# Fitting a nanobody to a surface of mixed charge and grease

How can one small binding face satisfy exposed hydrocarbon, negative charge and positive charge at once? That is the problem posed by this site on an ATPase/histidine kinase/DNA gyrase B/HSP90 domain protein from Candidatus Giovannonibacteria. All structures and binding effects here are computed, not measured.

Target sequence: MKKILIIDDDRDFSRLLIGLLSKKYKIFAAYDGEEGLLKTNEIKPDLIILDLKMPKMNGIEFLKKIQTGNQTGELPIPILIVSNLDDTEKISEGIALGVRGYIIKSEENFLTIEQDIDRILL

Starting nanobody: QVQLVESGGGLVQAEGSLRLSCLVSGDVSSNNLMGWYRQAPGKQREFVARIFGVDLAAYADSVRGRFTISKDNSKKTLYLQMGSLQPEDTAVYYCRLIDGKDYWGQGTQVTVSS

The two are predicted to dock like this:
């Protein structure tokens, strides 16, 4: 089974997404960027679902820390951002760092998130 | 400066087809988020479909299997192919681009008669 790490401080969102995806994928959760970084190294997931707005280490800081070498736009693992649209600068920065996709959390439902995940992993 | 211009709307009978186009003017990245939204009279604007880059597409449940979003970067145009149209698809359809900023078109009317 492909492995997915969800990095999002919203525990209810993560719980619902785990419930949707667990039949097809092995799902792991982290609830801030620091925990996410540790679990990325431990689990070596096939996909990361990343929120941008988190306490301690935000999603952009997380992206910069997992970036290989100093090359902008190169990430070692495909990353799907699932976040709200309240910071267009962070969205643009994530795209420039080479994320695989972006989903606006308040405008789409869990089924469109699953559509993207299936396209990326299958 | 970026502008979005929708076209291709009109009046069509139920079960008919239309193709909407959204022409993008200005400089945009090849990896961006584009989509189609719609607003029927007296309702809130709702998500229809979006595409990230040229290949990562997703659809609202109400249109999945009937509509296809696509993008031609050489023509700077986003498309929505709409098939099996029903009266409940009647709305103003808006093109959206997120590329550093959040851009919206003026909309194109689609009317599906029974």

Residues are numbered sequentially along each chain, without an antibody numbering scheme. In the starting model, the nanobody's CDR1 and CDR2 loops cover a target strand spanning Gly101 to Ile104, while CDR3 lies near the target's Ile91 and Ser92. Acidic and basic target residues flank this region. Each trial makes several swaps in the nanobody and is compared with the parent, the best design so far.

## The central strand and its acidic border

What do F52L, R96Y and D102N do together? The binder's Phe52 rests on target Ile95, Arg100, Gly101 and Tyr102, its Arg96 forms a salt bridge with target Glu107, and its Asp102 grazes target Leu85. The variant underperforms badly in silico and cannot be placed reliably. Losing a broad aromatic face and a charge pair could each explain this.

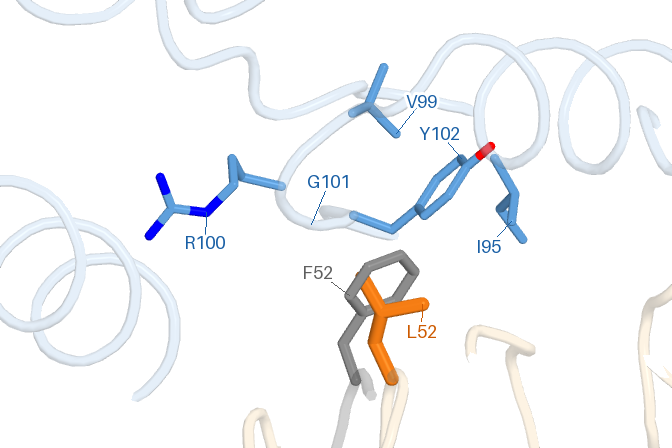
F52L beside target Ile95 and Val99 through Tyr102, with the old side chain gray, the new one orange and target residues blue. Dashes in these pictures mark polar contacts in a single prediction; only those that persist from model to model count as bonds in the text.

Can R50Y and D102V be accommodated? The binder's Arg50 bridges target Glu108 and Asp116, whereas its Asp102 only brushes the target. The pair is predicted to be very harmful, leaving no dependable pose. Tyrosine can donate a hydrogen bond but cannot offset two negative charges, which makes R50Y the likelier cause.

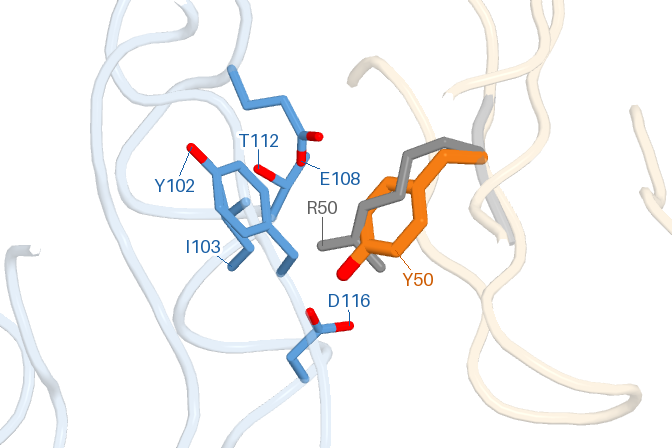
R50Y overlaid near target Glu108, Thr112 and Asp116.

What about shrinking one residue and enlarging another, with A58G and G100Y? The binder's Ala58 sits against target Thr112 and Gln115, and its Gly100 makes a backbone hydrogen bond with target Ser92. This design comes out ahead in the prediction and becomes the parent. Gly58 lightly touches target Glu108 and Thr112, and Tyr100 skims target Thr88, Glu89 and Ser92. Elsewhere, binder Leu56 reaches target Arg100 and binder Asp61 hydrogen-bonds to target Asn109, while binder Arg64 stops packing on target Gln115. A small reseating may explain the gain, though neither swap can be credited alone.

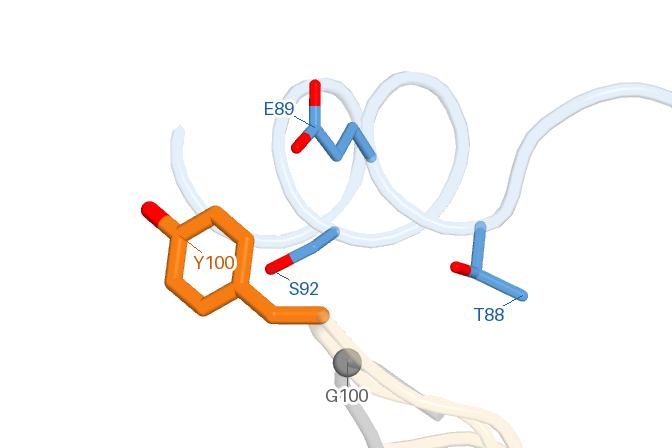
G100Y beside target Thr88, Glu89 and Ser92.

How does the parent respond to D55Q, Y59Q and D99L? Binder Asp55 pairs with target Arg100 and makes a backbone hydrogen bond with target Arg119. Binder Tyr59 grazes target Thr112, and binder Asp99 grazes target Thr88 and Ser92. The variant falls far behind in the prediction, with no trustworthy placement. Removing the negative charge beside two arginines is a plausible reason.

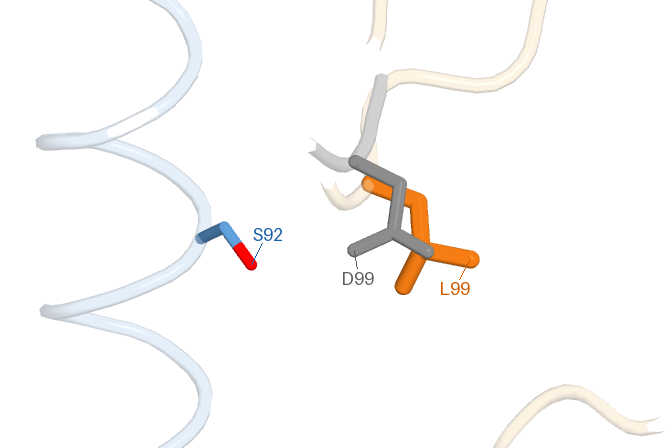
D99L overlaid near target Ser92.

Where do R50V and R96H lead? Binder Arg50 lies against target Ile103 and bridges Glu108 and Asp116, while binder Arg96 pairs with target Glu107. The swaps are predicted to be severely harmful, and the pose becomes uncertain. Valine is short and uncharged, and histidine is mostly neutral, so the acidic patch probably loses both its partners.

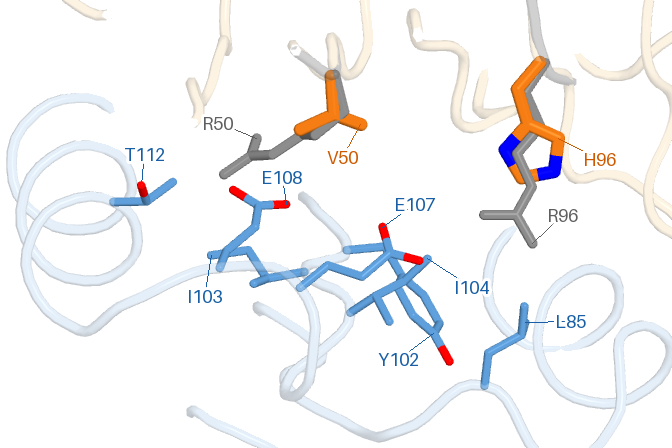
R50V and R96H overlaid near target Ile103, Ile104, Glu107 and Glu108.

## The hydrophobic patch and its neighbors

Is there room for N31T and I98Y? Binder Asn31 just reaches target Ile95, and binder Ile98 nestles against target Ile91. The variant underperforms in silico. Thr31 has no lasting contact, and Tyr98 lies against target Arg100 instead of Ile91. Binder Leu33 also leaves target Ile104, and binder Phe52 leaves target Val99. The ring may fit poorly where isoleucine sat, displacing its neighbors.

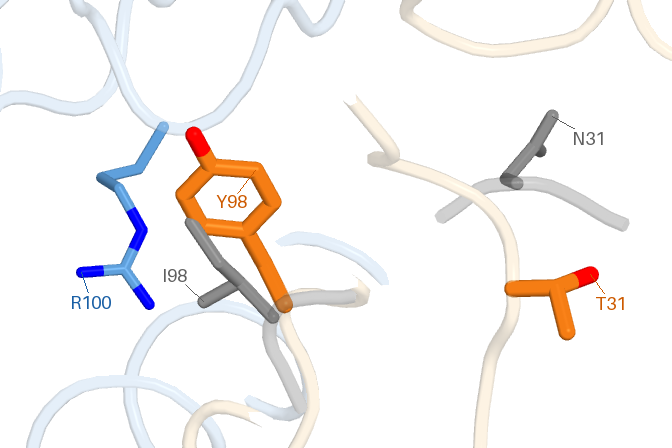
I98Y and N31T, superimposed, with target Arg100.

What follows from L33I and K101S? Binder Leu33 covers target Tyr102 and Ile104, and binder Lys101 brushes target Thr88. The design comes out far behind in the prediction. Ile33 meets target Arg100 instead, Ser101 makes no steady contact, and binder Arg50, Asp55 and Leu56 each lose an interaction. Isoleucine branches closer to the backbone than leucine, so shape may matter here as much as hydrophobicity.

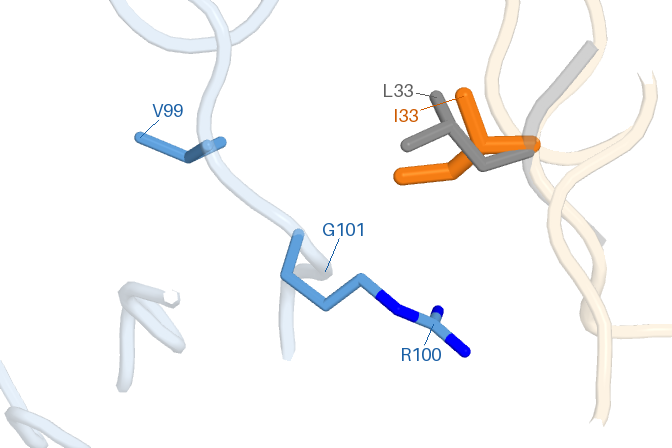
L33I, superimposed, near target Val99, Arg100 and Gly101.

How do two smaller side chains fare, with R50A and Y100S? Binder Arg50 engages target Ile103, Glu108 and Asp116, and binder Tyr100 skims target Thr88, Glu89 and Ser92. The variant underperforms heavily in silico and yields no credible pose. Three chemically different replacements for Arg50 have now accompanied large losses, suggesting that its charge and reach matter, although none is tested alone.

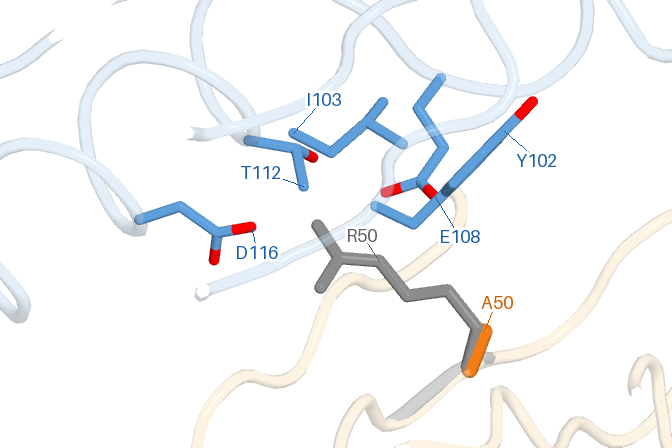
R50A overlaid near target Ile103, Glu108 and Asp116.

What is the effect of F52Q, G58H and Y100N? Binder Phe52 spans target Ile95 and Val99 through Tyr102. Binder Gly58 grazes target Glu108 and Thr112, and binder Tyr100 lightly touches the helix around target Ser92. The combination is predicted to be strongly harmful. Gln52 hydrogen-bonds to the backbone of target Tyr102, His58 hydrogen-bonds to target Glu108 and Asp116, and Asn100 grazes target Ser92. However, binder Leu33 loses its packing on the strand, and binder Tyr37 its hydrogen bond to target Glu107. New polar contacts apparently do not repay the disruption.

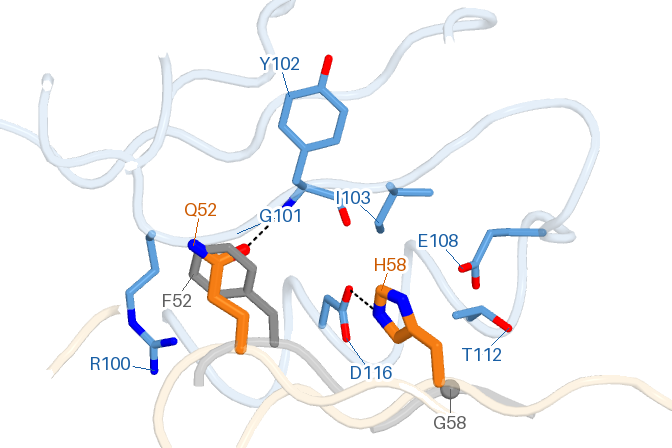
F52Q and G58H beside target Arg100 through Ile103, Glu108, Thr112 and Asp116.

Do L33V and K101R change much? Binder Leu33 rests on target Tyr102 and Ile104, while binder Lys101 barely reaches target Thr88. The variant ends up well behind in the prediction. Arg101 keeps the same faint contact, but Val33 only grazes target Ile95 and Tyr102. As with isoleucine, a side chain that branches early seems unable to cover the strand as leucine does.

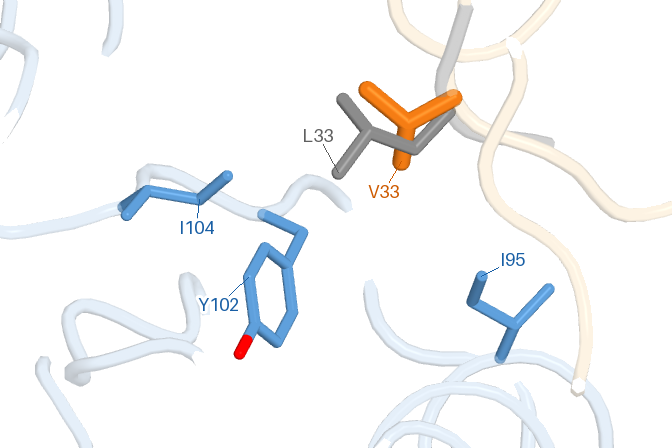
L33V beside target Ile95, Tyr102 and Ile104.

## CDR3 and the edges of the site

What happens with D55L, D99P and Y100H? Binder Asp55 engages target Arg100 and Arg119, while binder Asp99 and Tyr100 lie loosely near target Thr88 and Ser92. The design underperforms sharply in silico. It docks differently: Leu55 has no stable contact, and Pro99 and His100 drift toward target Arg119. Both the lost salt bridge and proline's constraint on the loop could contribute.

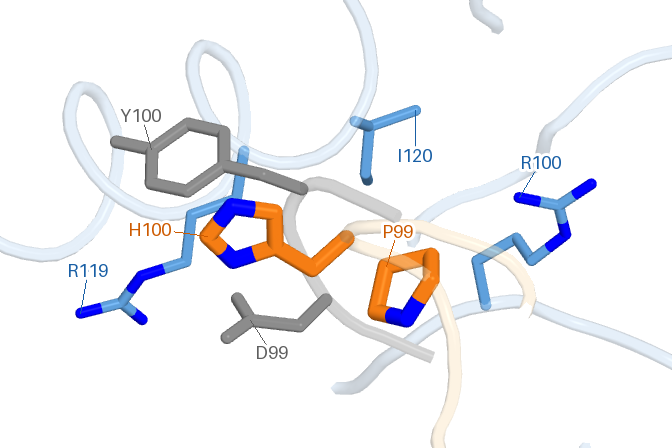
Y100H and D99P, superimposed, near target Arg100, Arg119 and Ile120.

What do M34A and D102Y bring? Binder Met34 makes no steady target contact, and binder Asp102 brushes target Leu85 and Thr88. The pair is predicted to be helpful and gives the new parent. Ala34 stays out of contact, but the binder's new Tyr102 packs against target Thr88, as its Ile98 now does too. Binder Tyr100 gains a backbone hydrogen bond with target Ser92, though binder Leu56 leaves target Arg100. CDR3 appears better seated, but an indirect contribution from Ala34 cannot be excluded.

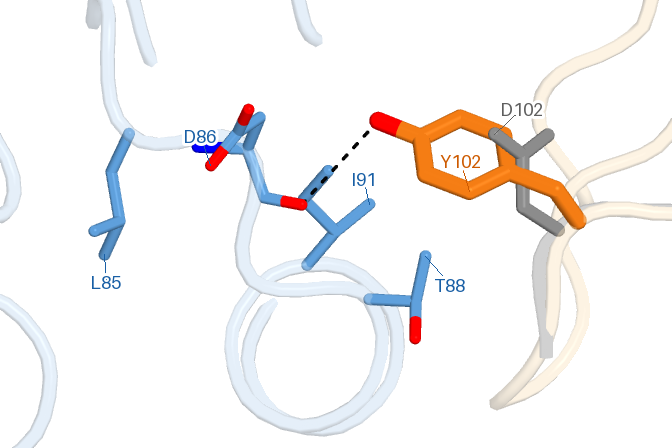
D102Y beside target Leu85, Asp86, Thr88 and Ile91.

Can this parent take F52N and I98L? Binder Phe52 covers target Ile95 and Val99 through Tyr102, and binder Ile98 sits on target Thr88 and Ile91. The variant trails far behind in the prediction, without a reliable pose. Asparagine probably cannot replace the ring's broad nonpolar surface, and leucine's different branching may add to the loss.

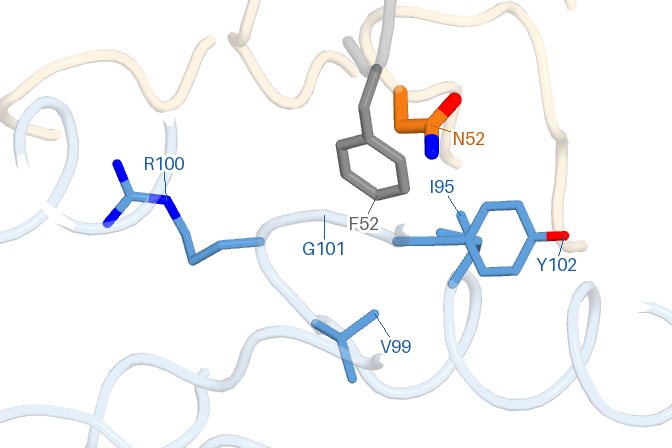
F52N beside target Ile95 and Val99 through Tyr102.

What if G58D and Y102D add two negative charges? Binder Gly58 is close to target Glu108 and Thr112, and binder Tyr102 leans on target Thr88. The swaps are predicted to be highly harmful, and no convincing complex forms. Asp58 would likely crowd and repel the acidic patch, while Asp102 gives up the ring that packed against the helix.

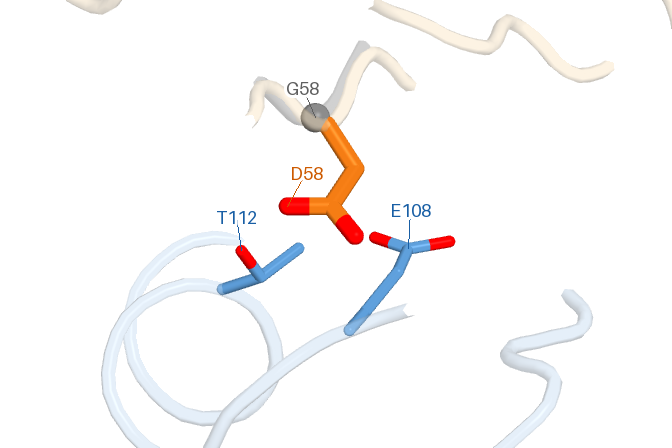
G58D overlaid near target Glu108 and Thr112.

## CDR1, CDR2 and the surrounding contacts

How do L33Q, F52T and K101Q play out? Binder Leu33 and Phe52 together cover the target strand, and binder Lys101 grazes target Thr88. The variant underperforms by a wide margin in silico. The pose shifts, with Gln33 and Thr52 settling on target Ile95 and Gln101 hydrogen-bonding to the backbone of target Arg119 and Ile120. Binder Asp55 loses its salt bridge. The two hydrophobic side chains probably help hold the nanobody in register.

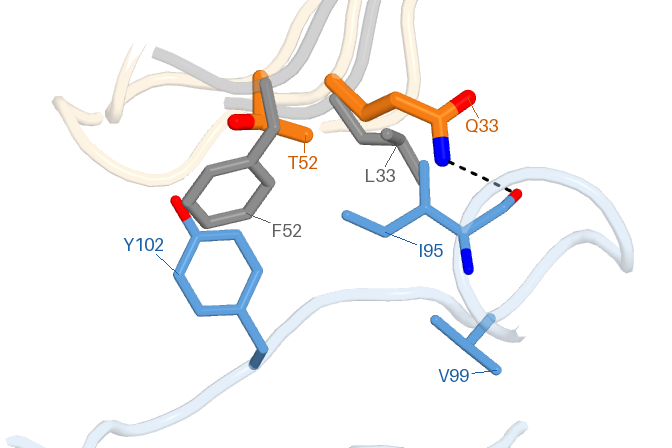
F52T and L33Q, superimposed, near target Ile95, Val99 and Tyr102.

What comes of R50Y with L56D? Binder Arg50 bridges target Glu108 and Asp116, and binder Leu56 lies across target Asp116, Arg119 and Ile120. The design comes out far behind in the prediction and has no dependable placement. Target Asp116 would lose a positive partner and gain a negative neighbor, a likely source of repulsion.

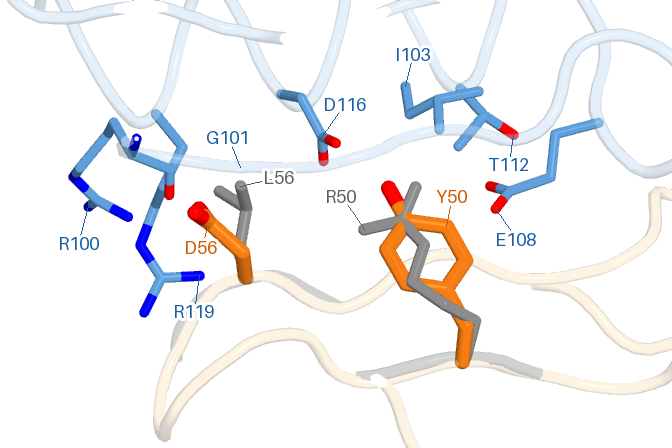
R50Y and L56D overlaid near target Arg100, Glu108, Asp116 and Arg119.

And N31M, Y100T and K101Q? Binder Asn31 and Lys101 graze target Ile95 and Thr88, respectively. Binder Tyr100 packs on target Glu89 and Ser92, with backbone hydrogen bonds to Thr88 and Ser92. The set is predicted to be harmless but no real gain, so the parent stays. Met31 makes no steady contact, and Thr100 and Gln101 touch only lightly. Binder Asn32 picks up target Ile95 and binder Asp55 switches from target Arg100 to Arg119, perhaps offsetting packing lost by binder Leu33 and Ile98. Tyrosine at binder position 100 therefore seems replaceable.

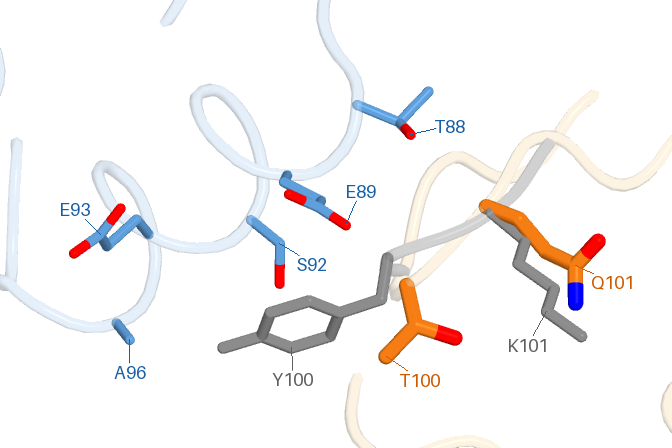
Y100T and K101Q beside target Thr88, Glu89, Ser92, Glu93 and Ala96.

How do the amides in L56N and I98Q fare? Binder Leu56 rests on target Asp116, Arg119 and Ile120, and binder Ile98 on target Thr88 and Ile91. The variant underperforms severely in silico, leaving the pose unresolved. Each old residue covers a target isoleucine, and an amide there would probably shed water without finding a good hydrogen-bond partner.

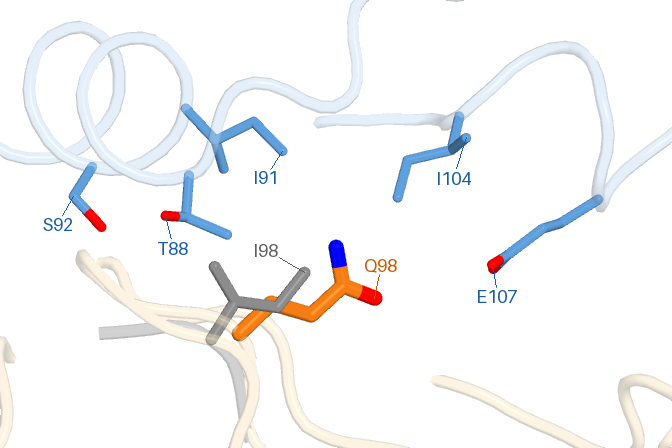
I98Q overlaid near target Thr88, Ile91 and Ser92.

What do S29G, A57T and D99Y do? Binder Ser29 has no steady contact, binder Ala57 brushes target Asp116, and binder Asp99 brushes target Ser92. This design outperforms the parent in silico and replaces it. Gly29 remains out of contact, Thr57 grazes target Asp116 and Arg119, and Tyr99 still only grazes target Ser92. Binder Leu56 regains target Arg100, while binder Arg64 loses a hydrogen bond to target Gln115. These small contact changes do not clearly explain the gain.

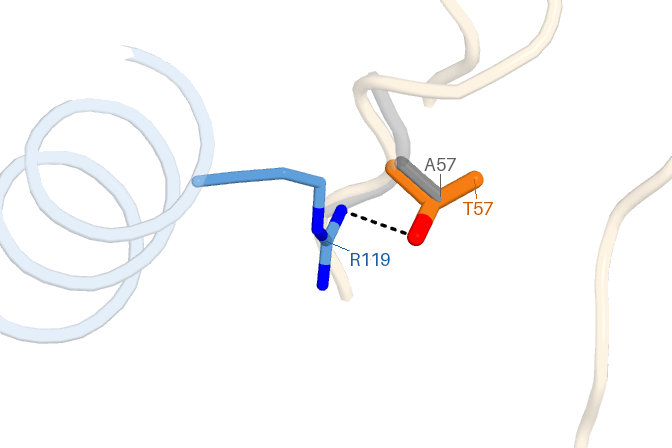
A57T beside target Arg119.

## What this target wants from a binder

That design is the best overall, coming out far ahead of the start in the prediction, with a confidently modelled interface. It carries S29G, M34A, A57T, A58G, D99Y, G100Y and D102Y.

Final nanobody: QVQLVESGGGLVQAEGSLRLSCLVSGDVGSNNLAGWYRQAPGKQREFVARIFGVDLTGYADSVRGRFTISKDNSKKTLYLQMGSLQPEDTAVYYCRLIYYKYYWGQGTQVTVSS

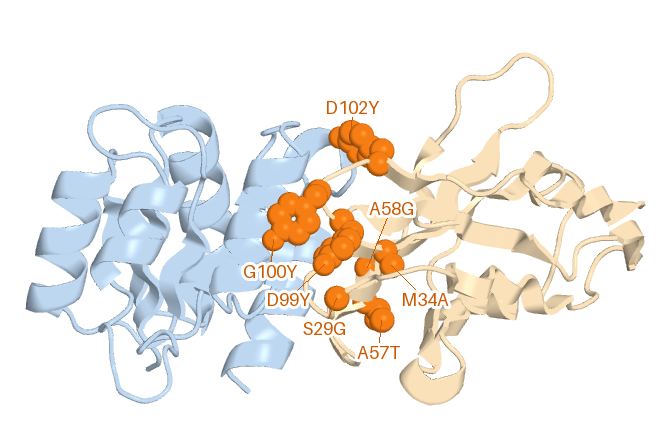
The final complex, with the target pale blue, the binder pale orange and side chains that differ from the start as orange spheres.

The predictions favor keeping the original core and adjusting its edges, although grouped swaps leave individual contributions uncertain. On the binder, they favor leucine at 33 and an aromatic ring at 52 over the target strand, leucine at 56 against target Ile120, and isoleucine at 98 against target Ile91.

They also favor matched charges: binder Arg50 for target Glu108 and Asp116, binder Arg96 with hydrogen-bonding Tyr37 for target Glu107, and binder Asp55 near target Arg100 and Arg119. At the edges, the better designs have glycine at binder position 58 and tyrosines in CDR3, with binder Tyr102 against target Thr88.

The changes to avoid, according to these predictions, are neutralizing those charges, making the hydrophobic contacts polar, branching early at binder position 33, and placing bulk at 58 or negative charge beside the target's acidic patch.